# Mutations in an antibody Fv directed at an olive cadherin domain-containing protein

The target is a cadherin domain-containing protein from Olea europaea subsp. europaea, possibly a single domain of it: MGLIHVCLLNGSQVSLVLIDRSCGYLRFVDTVMKEFSFDPAKVAVTMKYVLNSDLPPITIKSDENVLSYMVLKDMSHDPAKYPIRIEVTTADIEKQPIALSIDVQSNEHGFH

The starting binder is an antibody Fv: VH: EVKLLESGPGLVAPSESLSITCTISGFPGTSENFSWIRQPPGKGLEWLGVITSFGSAYFNSLFKSRLSITRDNSKSQVFLEMDSLQTDDTAMYYCAKLTWETFTFYWGQGTSVTVSS VL: EIVMTQSPKFMSTSIGDRVNITCKATQNENGARTWYQQKPGQSPQALIFLDKNRNTGVPARFTGSGSGTDFTLTINNVKSEDLADYFCLQFFFLPFTFGSGTKLEIK

This is the structural model for those sequences.
């Protein structure tokens, strides 16, 4: 097994990372989160790439999708080909009721 | 003209191993990806695996424990090894050039393998 | 694994007819689908790639269509040389999988 160059696009940011070709989906997501310093407790990512302009973008959402992508990259010879576009969504923490806040030590420590 | 020619043993006894060579001519030998595909008599096609130009191999999980795919770019050859053959491994075996831009196979002529005691 | 179910398995038709061969995938791959023709005693040859594009030398009477999980190969104005087995292929998820096949016979 070996490393595959993966080009990641986050808006105008471009990052070329090395990912093990045997990487599973959850580890792939973790690599993306770490590369862009995303907090997985506060955001979710959607990963898409274009195989061919005649087809809709492909979403990476499973171990099978990651394997398909890695094989495609391994066959393509171009480390920048098939860049993955990162789409980020956030949870709206400000709308959570205060009554649902739980402090392990006590309630007064949970309100900063 | 691109040509893919499979060469194999023809007849194999049950539980023995299969070795097939694909010899490629008519294009540069180092930048292409090759698959092995088989067709049991009167049945559909089964994809066995692929070897990339970098020498990485990926396998159909149904066969993964029994398969090895390797290449020798200096000889323009790709090799299929399969262990523990049984009668249901009787098939026409093809090598095929994978054209990744169009995701199509360009097929060799095939070699017939019969597994019989 | 993606299972590719073709329909019909067998079809007998007349010269000049229109034939539809369907292929249904167990998942939507949004990927590359290919149709192959295998004439008796020959290796398969690509007809259609990337769902709808004709391969070099393929007559215009062969067309590919479909989306999602459902794909169709249409043969307009069937000719005697169209006697063959026809296979779809999904070329996206490993393992790559072929449809179960359709044998077309000409009356």
């Amino acid at each position: 097994m070996g490393l595959i160059h993966v080009c990641l696009l986050n808006g105008s940011q471009v990052s070329l990372v090395l990912i093990d070709r045997s990487c599973g989906y959850l580890r792939f997501v973790d690599t993306v989160m770490k590369e862009f310093s995303f907090d997985p407790a506060k955001v979710a990512v959607t990963m898409k790439y274009v195989l061919n302009s005649d087809l809709p973008p492909i979403t990476i959402k499973s171990d099978e999708n990651v394997l398909s992508y890695m094989v495609l990259k391994d066959m393509s010879h171009d480390p920048a080909k098939y860049p993955i576009r990162i789409e980020v969504t956030t949870a709206d923490i400000e709308k959570q009721p205060i009554a649902l806040s739980i402090d392990v030590q006590s309630n007064e420590h949970g309100f900063h | 003209e691109v040509k893919l020619l499979e060469s194999g043993p023809g007849l194999v006894a049950p539980s023995e191993s299969l070795s097939i060579t694909c010899t490629i001519s008519g294009f540069p030998g180092t930048s292409e990806n090759f698959s092995w595909i088989r067709q049991p008599p009167g049945k559909g096609l089964e994809w066995l695996g692929v070897i990339t130009s970098f020498g990485s191999a990926y396998f159909n999980s149904l066969f993964k424990s029994r398969l090895s795919i390797t290449r020798d770019n200096s000889k323009s050859q790709v090799f299929l090894e399969m262990d523990s053959l049984q009668t249901d491994d009787t098939a026409m075996y093809y090598c095929a050039k994978l054209t990744w831009e169009t995701f199509t196979f360009y097929w060799g002529q095939g070699t017939s393998v019969t597994v019989s005691s | 694994e993606i299972v590719m179910t073709q329909s019909p398995k067998f079809m007998s038709t007349s010269i000049g007819d229109r034939v539809n061969i369907t292929c249904k995938a167990t998942q939507n791959e949004n990927g590359a689908r290919t149709w192959y023709q295998q004439k008796p005693g020959q290796s398969p040859q690509a007809l259609i790639f990337l769902d709808k594009n004709r391969n070099t030398g393929v007559p215009a009477r062969f067309t590919g269509s479909g989306s999602g999980t459902d794909f169709t190969l249409t043969i307009n104005n069937v000719k005697s040389e169209d006697l063959a087995d026809y296979f779809c292929l999904q070329f996206f998820f490993l393992p790559f999988t072929f449809g179960s096949g359709t044998k077309l016979e000409i009356k």

The site centres on a helical stretch of the target from Asn65 to Met75, flanked by Arg21, residues Leu51 to Ile58, and a loop carrying Ser76, His77 and Tyr82. Binder residues are labelled heavy or light, and numbering runs sequentially along each chain, without an antibody scheme. All structures and effects on binding are computed, not measured.

## Round 1: light Asp51Gln/Leu94Asp

Light Asp51, in CDR-L2, grazes target Leu55, while light Leu94, in CDR-L3, rests against target Leu67 and Val71. The predicted binding outlook is strongly negative relative to the starting design.

The variant cannot be placed reliably on the target, so its contacts are unknown. Burying a carboxylate against two hydrophobic side chains is a plausible cost, although either mutation could be responsible.

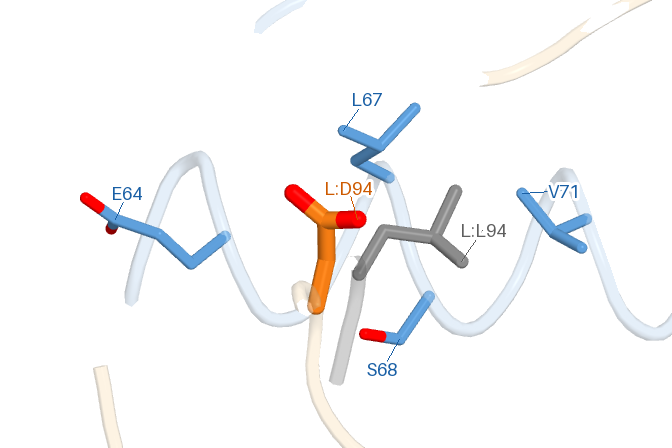
Light Leu94Asp is shown with the old side chain in gray, the new one in orange, and target Glu64, Leu67, Ser68 and Val71 in blue. These views use one predicted model apiece and draw its polar contacts as dashes; a bond that most other predictions lack is treated as absent in the text.

## Round 2: heavy Ser31Asn/Phe103Leu

Heavy Ser31, in CDR-H1, just reaches target His77, and heavy Phe103, in CDR-H3, lies against target Leu51 and Leu72. One would expect this variant to bind about as tightly as the starting design, which is retained.

Heavy Asn31 finds no stable partner, heavy Leu103 keeps only target Leu51, and light Phe92 loses its packing against target Ser68. A smaller hydrophobic residue seems tolerable in this setting.

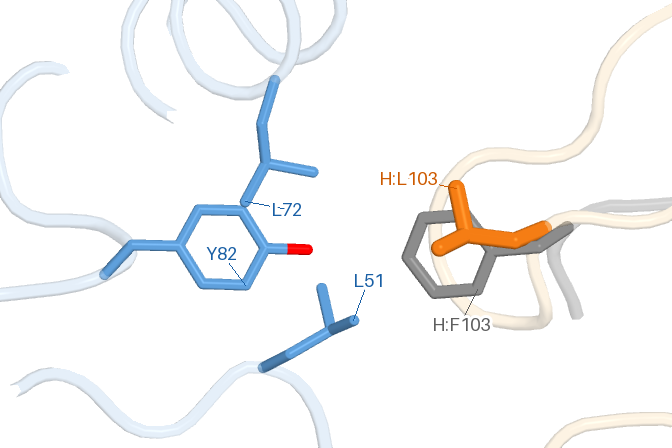
Heavy Phe103Leu is shown with target Leu51, Leu72 and Tyr82.

## Round 3: light Gln27Glu/Phe93Asn

Light Gln27, in CDR-L1, has no lasting target contact, whereas light Phe93 covers target Glu64 and Asn65. The variant is predicted to be a worse binder than the starting design.

Light Asn93 hydrogen-bonds to target Asn65 and Ser68, and further bonds appear elsewhere, but heavy Asn33 loses its bond to the target Met75 backbone. The new polar contacts may not repay this loss and that of the aromatic packing.

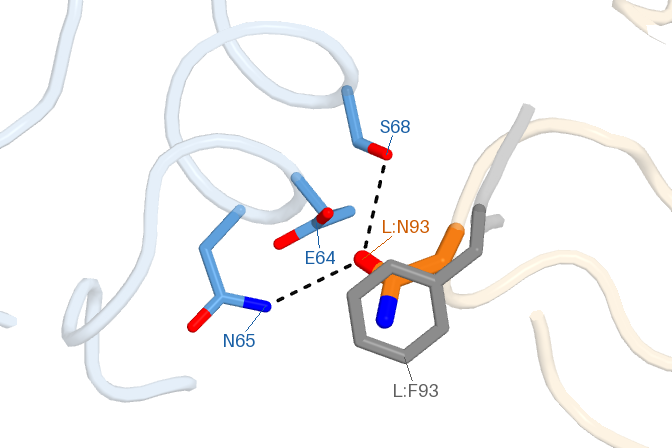
Light Phe93Asn is shown with target Glu64, Asn65 and Ser68.

## Round 4: light Asn53Tyr/Phe93Arg

Light Asn53, in CDR-L2, skims target Asp54, and light Phe93 again starts against target Glu64 and Asn65. The modelled outlook for binding is negative, and the starting design stands.

Light Tyr53 packs and hydrogen-bonds with target Asp54, but light Arg93 retains only Glu64, and light Phe92 loses its packing against target Ile58 and Ser68. Disturbance of CDR-L3 probably outweighs the added contact.

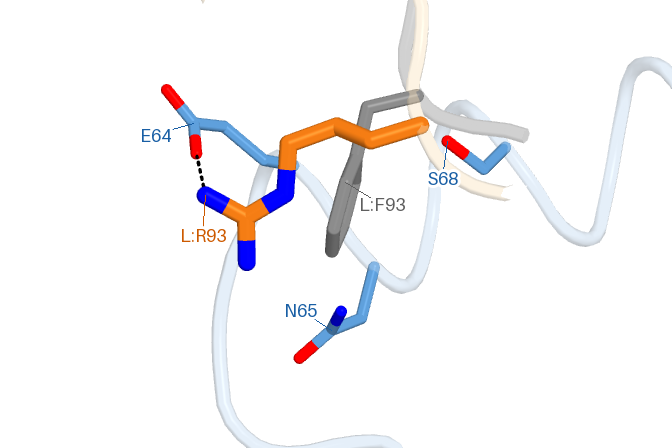
Light Phe93Arg is shown with target Glu64, Asn65 and Ser68.

## Round 5: heavy Ser31Asn/Phe54Arg

Heavy Ser31 lightly touches target His77, against which heavy Phe54 of CDR-H2 packs. One would expect this variant to bind more tightly than the starting design, and it becomes the best design so far.

Heavy Arg54 forms a salt bridge with target Asp74 and hydrogen-bonds to the backbone of Asp74 and Ser76, while heavy Asn31 now bonds to His77. Arginine plausibly suits the acidic side chain and exposed carbonyls at the helix end. Since heavy Ser31Asn brought no evident gain in round 2, arginine may lead the effect, or the two may cooperate.

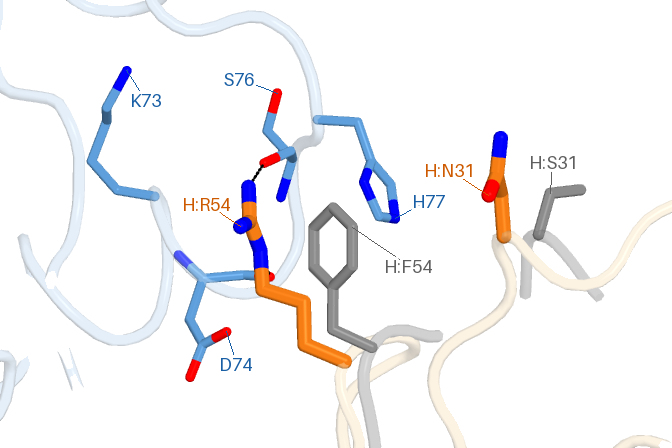
Heavy Ser31Asn/Phe54Arg is shown with target Lys73, Asp74, Ser76 and His77.

## Round 6: heavy Ala57Thr/light Phe92Asn

Heavy Ala57 brushes target Arg21; light Phe92 leans on target Ile58 and bonds through its backbone to Ser68. The prediction is a worse binder than the best design so far.

Heavy Thr57 makes no persistent contact. Light Asn92 preserves the backbone bond but gives up target Ile58, suggesting that hydrophobic contact there matters.

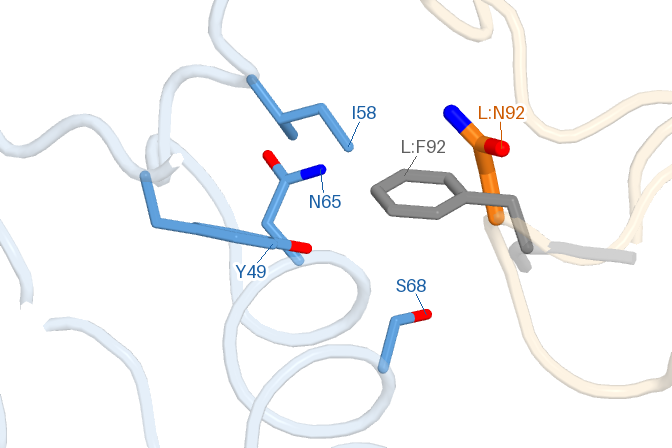
Light Phe92Asn is shown with target Tyr49, Ile58, Asn65 and Ser68.

## Round 7: heavy Asn33Thr/light Asp51Ser

Heavy Asn33 packs against target Met75 and hydrogen-bonds to its backbone, while light Asp51 only grazes target Leu55. Against the best design so far, the computed binding outlook is strongly negative.

Heavy Thr33 keeps the packing but loses the bond, perhaps because its hydroxyl cannot reach as far as an amide. However, both rounds that replace light Asp51 fare very poorly, so a structural role for that residue is also possible.

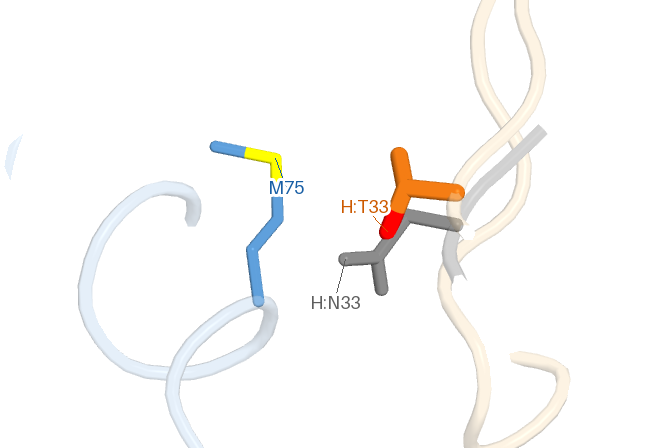
Heavy Asn33Thr is shown with target Met75.

## Round 8: light Asn53Leu/Phe93Trp

Light Asn53 makes marginal contact with target Asp54, and light Phe93 lies over target Glu64 and Asn65. One would expect much weaker binding than with the best design so far.

Both replacements keep their predecessors' partners, so the contacts do not explain the result.

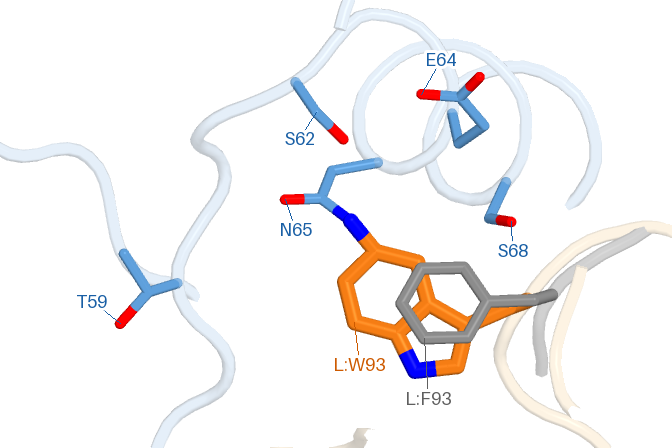
Light Phe93Trp is shown with target Thr59, Ser62, Glu64, Asn65 and Ser68.

## Round 9: heavy Arg54Asp/Ala57Arg

Heavy Arg54 holds target Asp74 by a salt bridge and bonds to the nearby backbone; heavy Ala57 scarcely meets target Arg21. The variant is modelled as a worse binder and is set aside.

Heavy Asp54 puts a negative charge beside target Asp74, probably exchanging attraction for repulsion. Heavy Arg57 finds no steady partner, so a positive charge seems useful only when suitably placed.

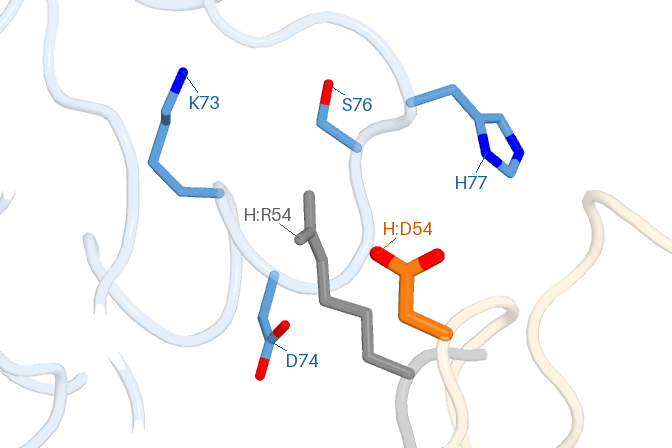
Heavy Arg54Asp is shown with target Lys73, Asp74, Ser76 and His77.

## Round 10: heavy Phe103Leu/light Phe92Asn

Heavy Phe103 contacts target Leu51 and Leu72, and light Phe92 contacts target Ile58 and Ser68. The predicted outlook is strongly negative compared with the best design so far.

Heavy Leu103 loses target Leu72, and light Asn92 keeps only its backbone bond to Ser68. The decline exceeds that of round 6, suggesting that trimming heavy Phe103 costs more when other hydrophobic packing is also removed.

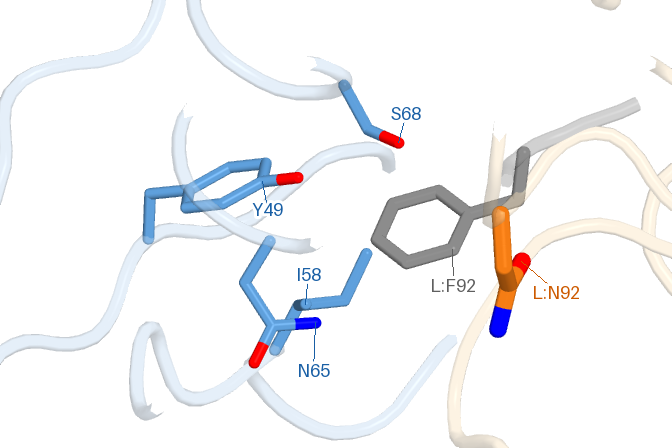
Light Phe92Asn is shown with target Tyr49, Ile58, Asn65 and Ser68.

## Round 11: heavy Ser53Gly/light Leu94Ile

Heavy Ser53 hydrogen-bonds to target His77, and light Leu94 sits against target Leu67 and Val71. One would expect tighter binding, and both mutations enter the best design so far.

Heavy Gly53 has no stable contact. Light Ile94 keeps target Val71 and makes a backbone bond to Ser68 as light Phe92 loses its own, while light Phe93 moves from target Glu64 and Asn65 to Ile58. A better-seated CDR-L3 or a more accommodating CDR-H2 backbone could explain the gain.

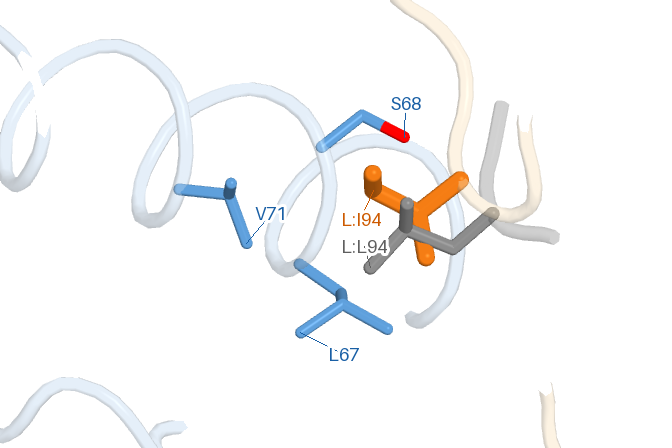
Light Leu94Ile is shown with target Leu67, Ser68 and Val71.

## Round 12: heavy Asn33Asp/Glu101Asp

Heavy Asn33 bonds to the target Met75 backbone, and heavy Glu101 forms a salt bridge with target Lys81. This variant is predicted to be a worse binder than the best design so far.

Both interactions disappear, although packing against Met75 persists. Aspartate lacks the hydrogen-bond donor of asparagine and the reach of glutamate, and either deficit could matter.

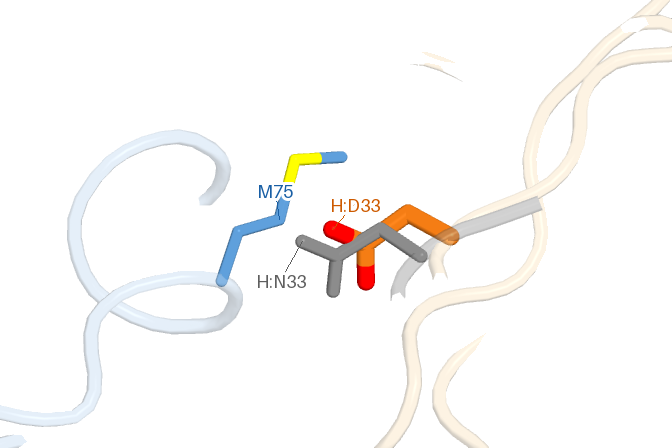
Heavy Asn33Asp is shown with target Met75.

## Round 13: heavy Phe103Trp/light Ala32Pro

Heavy Phe103 now rests on target Leu51 and Tyr82, while light Ala32 just reaches target Leu51 and Leu55. The computed binding outlook is roughly neutral, and neither mutation is kept.

Heavy Trp103 contacts target Leu51, Leu72 and Met75, and light Pro32 packs against Leu51 and Leu55. Light Phe93, however, returns from target Ile58 to Glu64, which may offset the added packing.

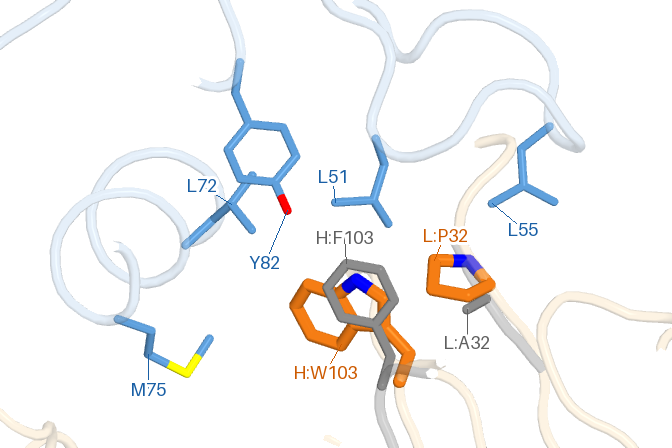
Heavy Phe103Trp/light Ala32Pro is shown with target Leu51, Leu55, Leu72, Met75 and Tyr82.

## Round 14: heavy Ser56Asn/light Asn53Lys

Heavy Ser56 hydrogen-bonds to target Arg21 and Asp74, whereas light Asn53 currently lacks a steady partner. One would expect this variant to bind more tightly, and it becomes the best design so far.

Heavy Asn56 packs against both of the serine's partners and keeps the Asp74 bond. Light Lys53 forms a salt bridge with target Asp54, a charge pairing unavailable to the earlier tyrosine and leucine. Both mutations may contribute.

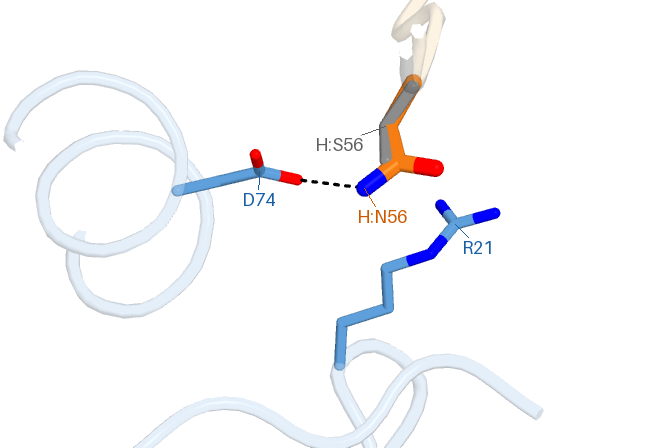
Heavy Ser56Asn is shown with target Arg21 and Asp74.

## Round 15: heavy Trp100Leu/light Phe92Ile

Heavy Trp100 spans target Leu72, Met75, Ser76 and Tyr82, and light Phe92 meets target Tyr49, Ile58, Ser68 and Leu72. The prediction is a better binder than the best design so far, and both mutations are kept.

Heavy Leu100 retains target Met75 and Ser76, while light Ile92 contacts target Leu51 and Ile58. This reduced packing does not itself explain the gain, although smaller hydrophobic side chains may fit with less strain.

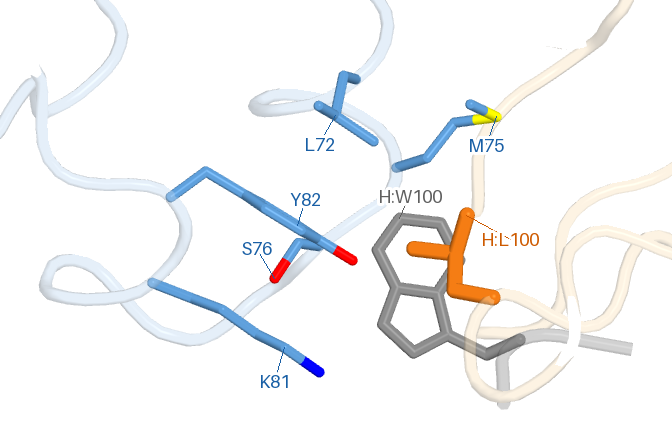
Heavy Trp100Leu is shown with target Leu72, Met75, Ser76, Lys81 and Tyr82.

## The final design and the target's preferences

The best design overall carries heavy Ser31Asn/Ser53Gly/Phe54Arg/Ser56Asn/Trp100Leu and light Asn53Lys/Phe92Ile/Leu94Ile: VH: EVKLLESGPGLVAPSESLSITCTISGFPGTNENFSWIRQPPGKGLEWLGVITGRGNAYFNSLFKSRLSITRDNSKSQVFLEMDSLQTDDTAMYYCAKLTLETFTFYWGQGTSVTVSS VL: EIVMTQSPKFMSTSIGDRVNITCKATQNENGARTWYQQKPGQSPQALIFLDKKRNTGVPARFTGSGSGTDFTLTINNVKSEDLADYFCLQFIFIPFTFGSGTKLEIK

It is predicted to bind far better than the starting design, and its interface is modelled with confidence.

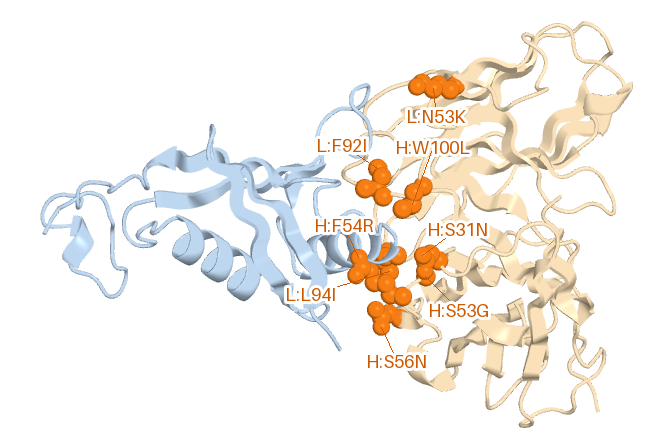
The final complex is shown with the target in pale blue, the binder in pale orange and the mutated side chains as orange spheres.

The predictions favor a polar network around target Asp74 to His77. Heavy Arg54 supplies the positive charge, heavy Thr52, Asn56 and Tyr58 hydrogen-bond to Asp74, heavy Asn33 bonds to the Met75 backbone, and heavy Asn31 meets His77. Light Lys53 adds a complementary charge at target Asp54.

Across target Leu51, Ile58, Val71, Leu72 and Met75, they favor hydrophobic side chains: aliphatic residues at heavy 98 and 100 and light 92 and 94, and phenylalanine at heavy 103 and light 93. Extra bulk offers no evident advantage.

They disfavor acidic residues at heavy 54 and light 94, polar residues at light 92 and 93, tryptophan at light 93, and replacement of heavy Asn33 or possibly light Asp51. Because the mutations come in pairs, each single-position preference remains an inference.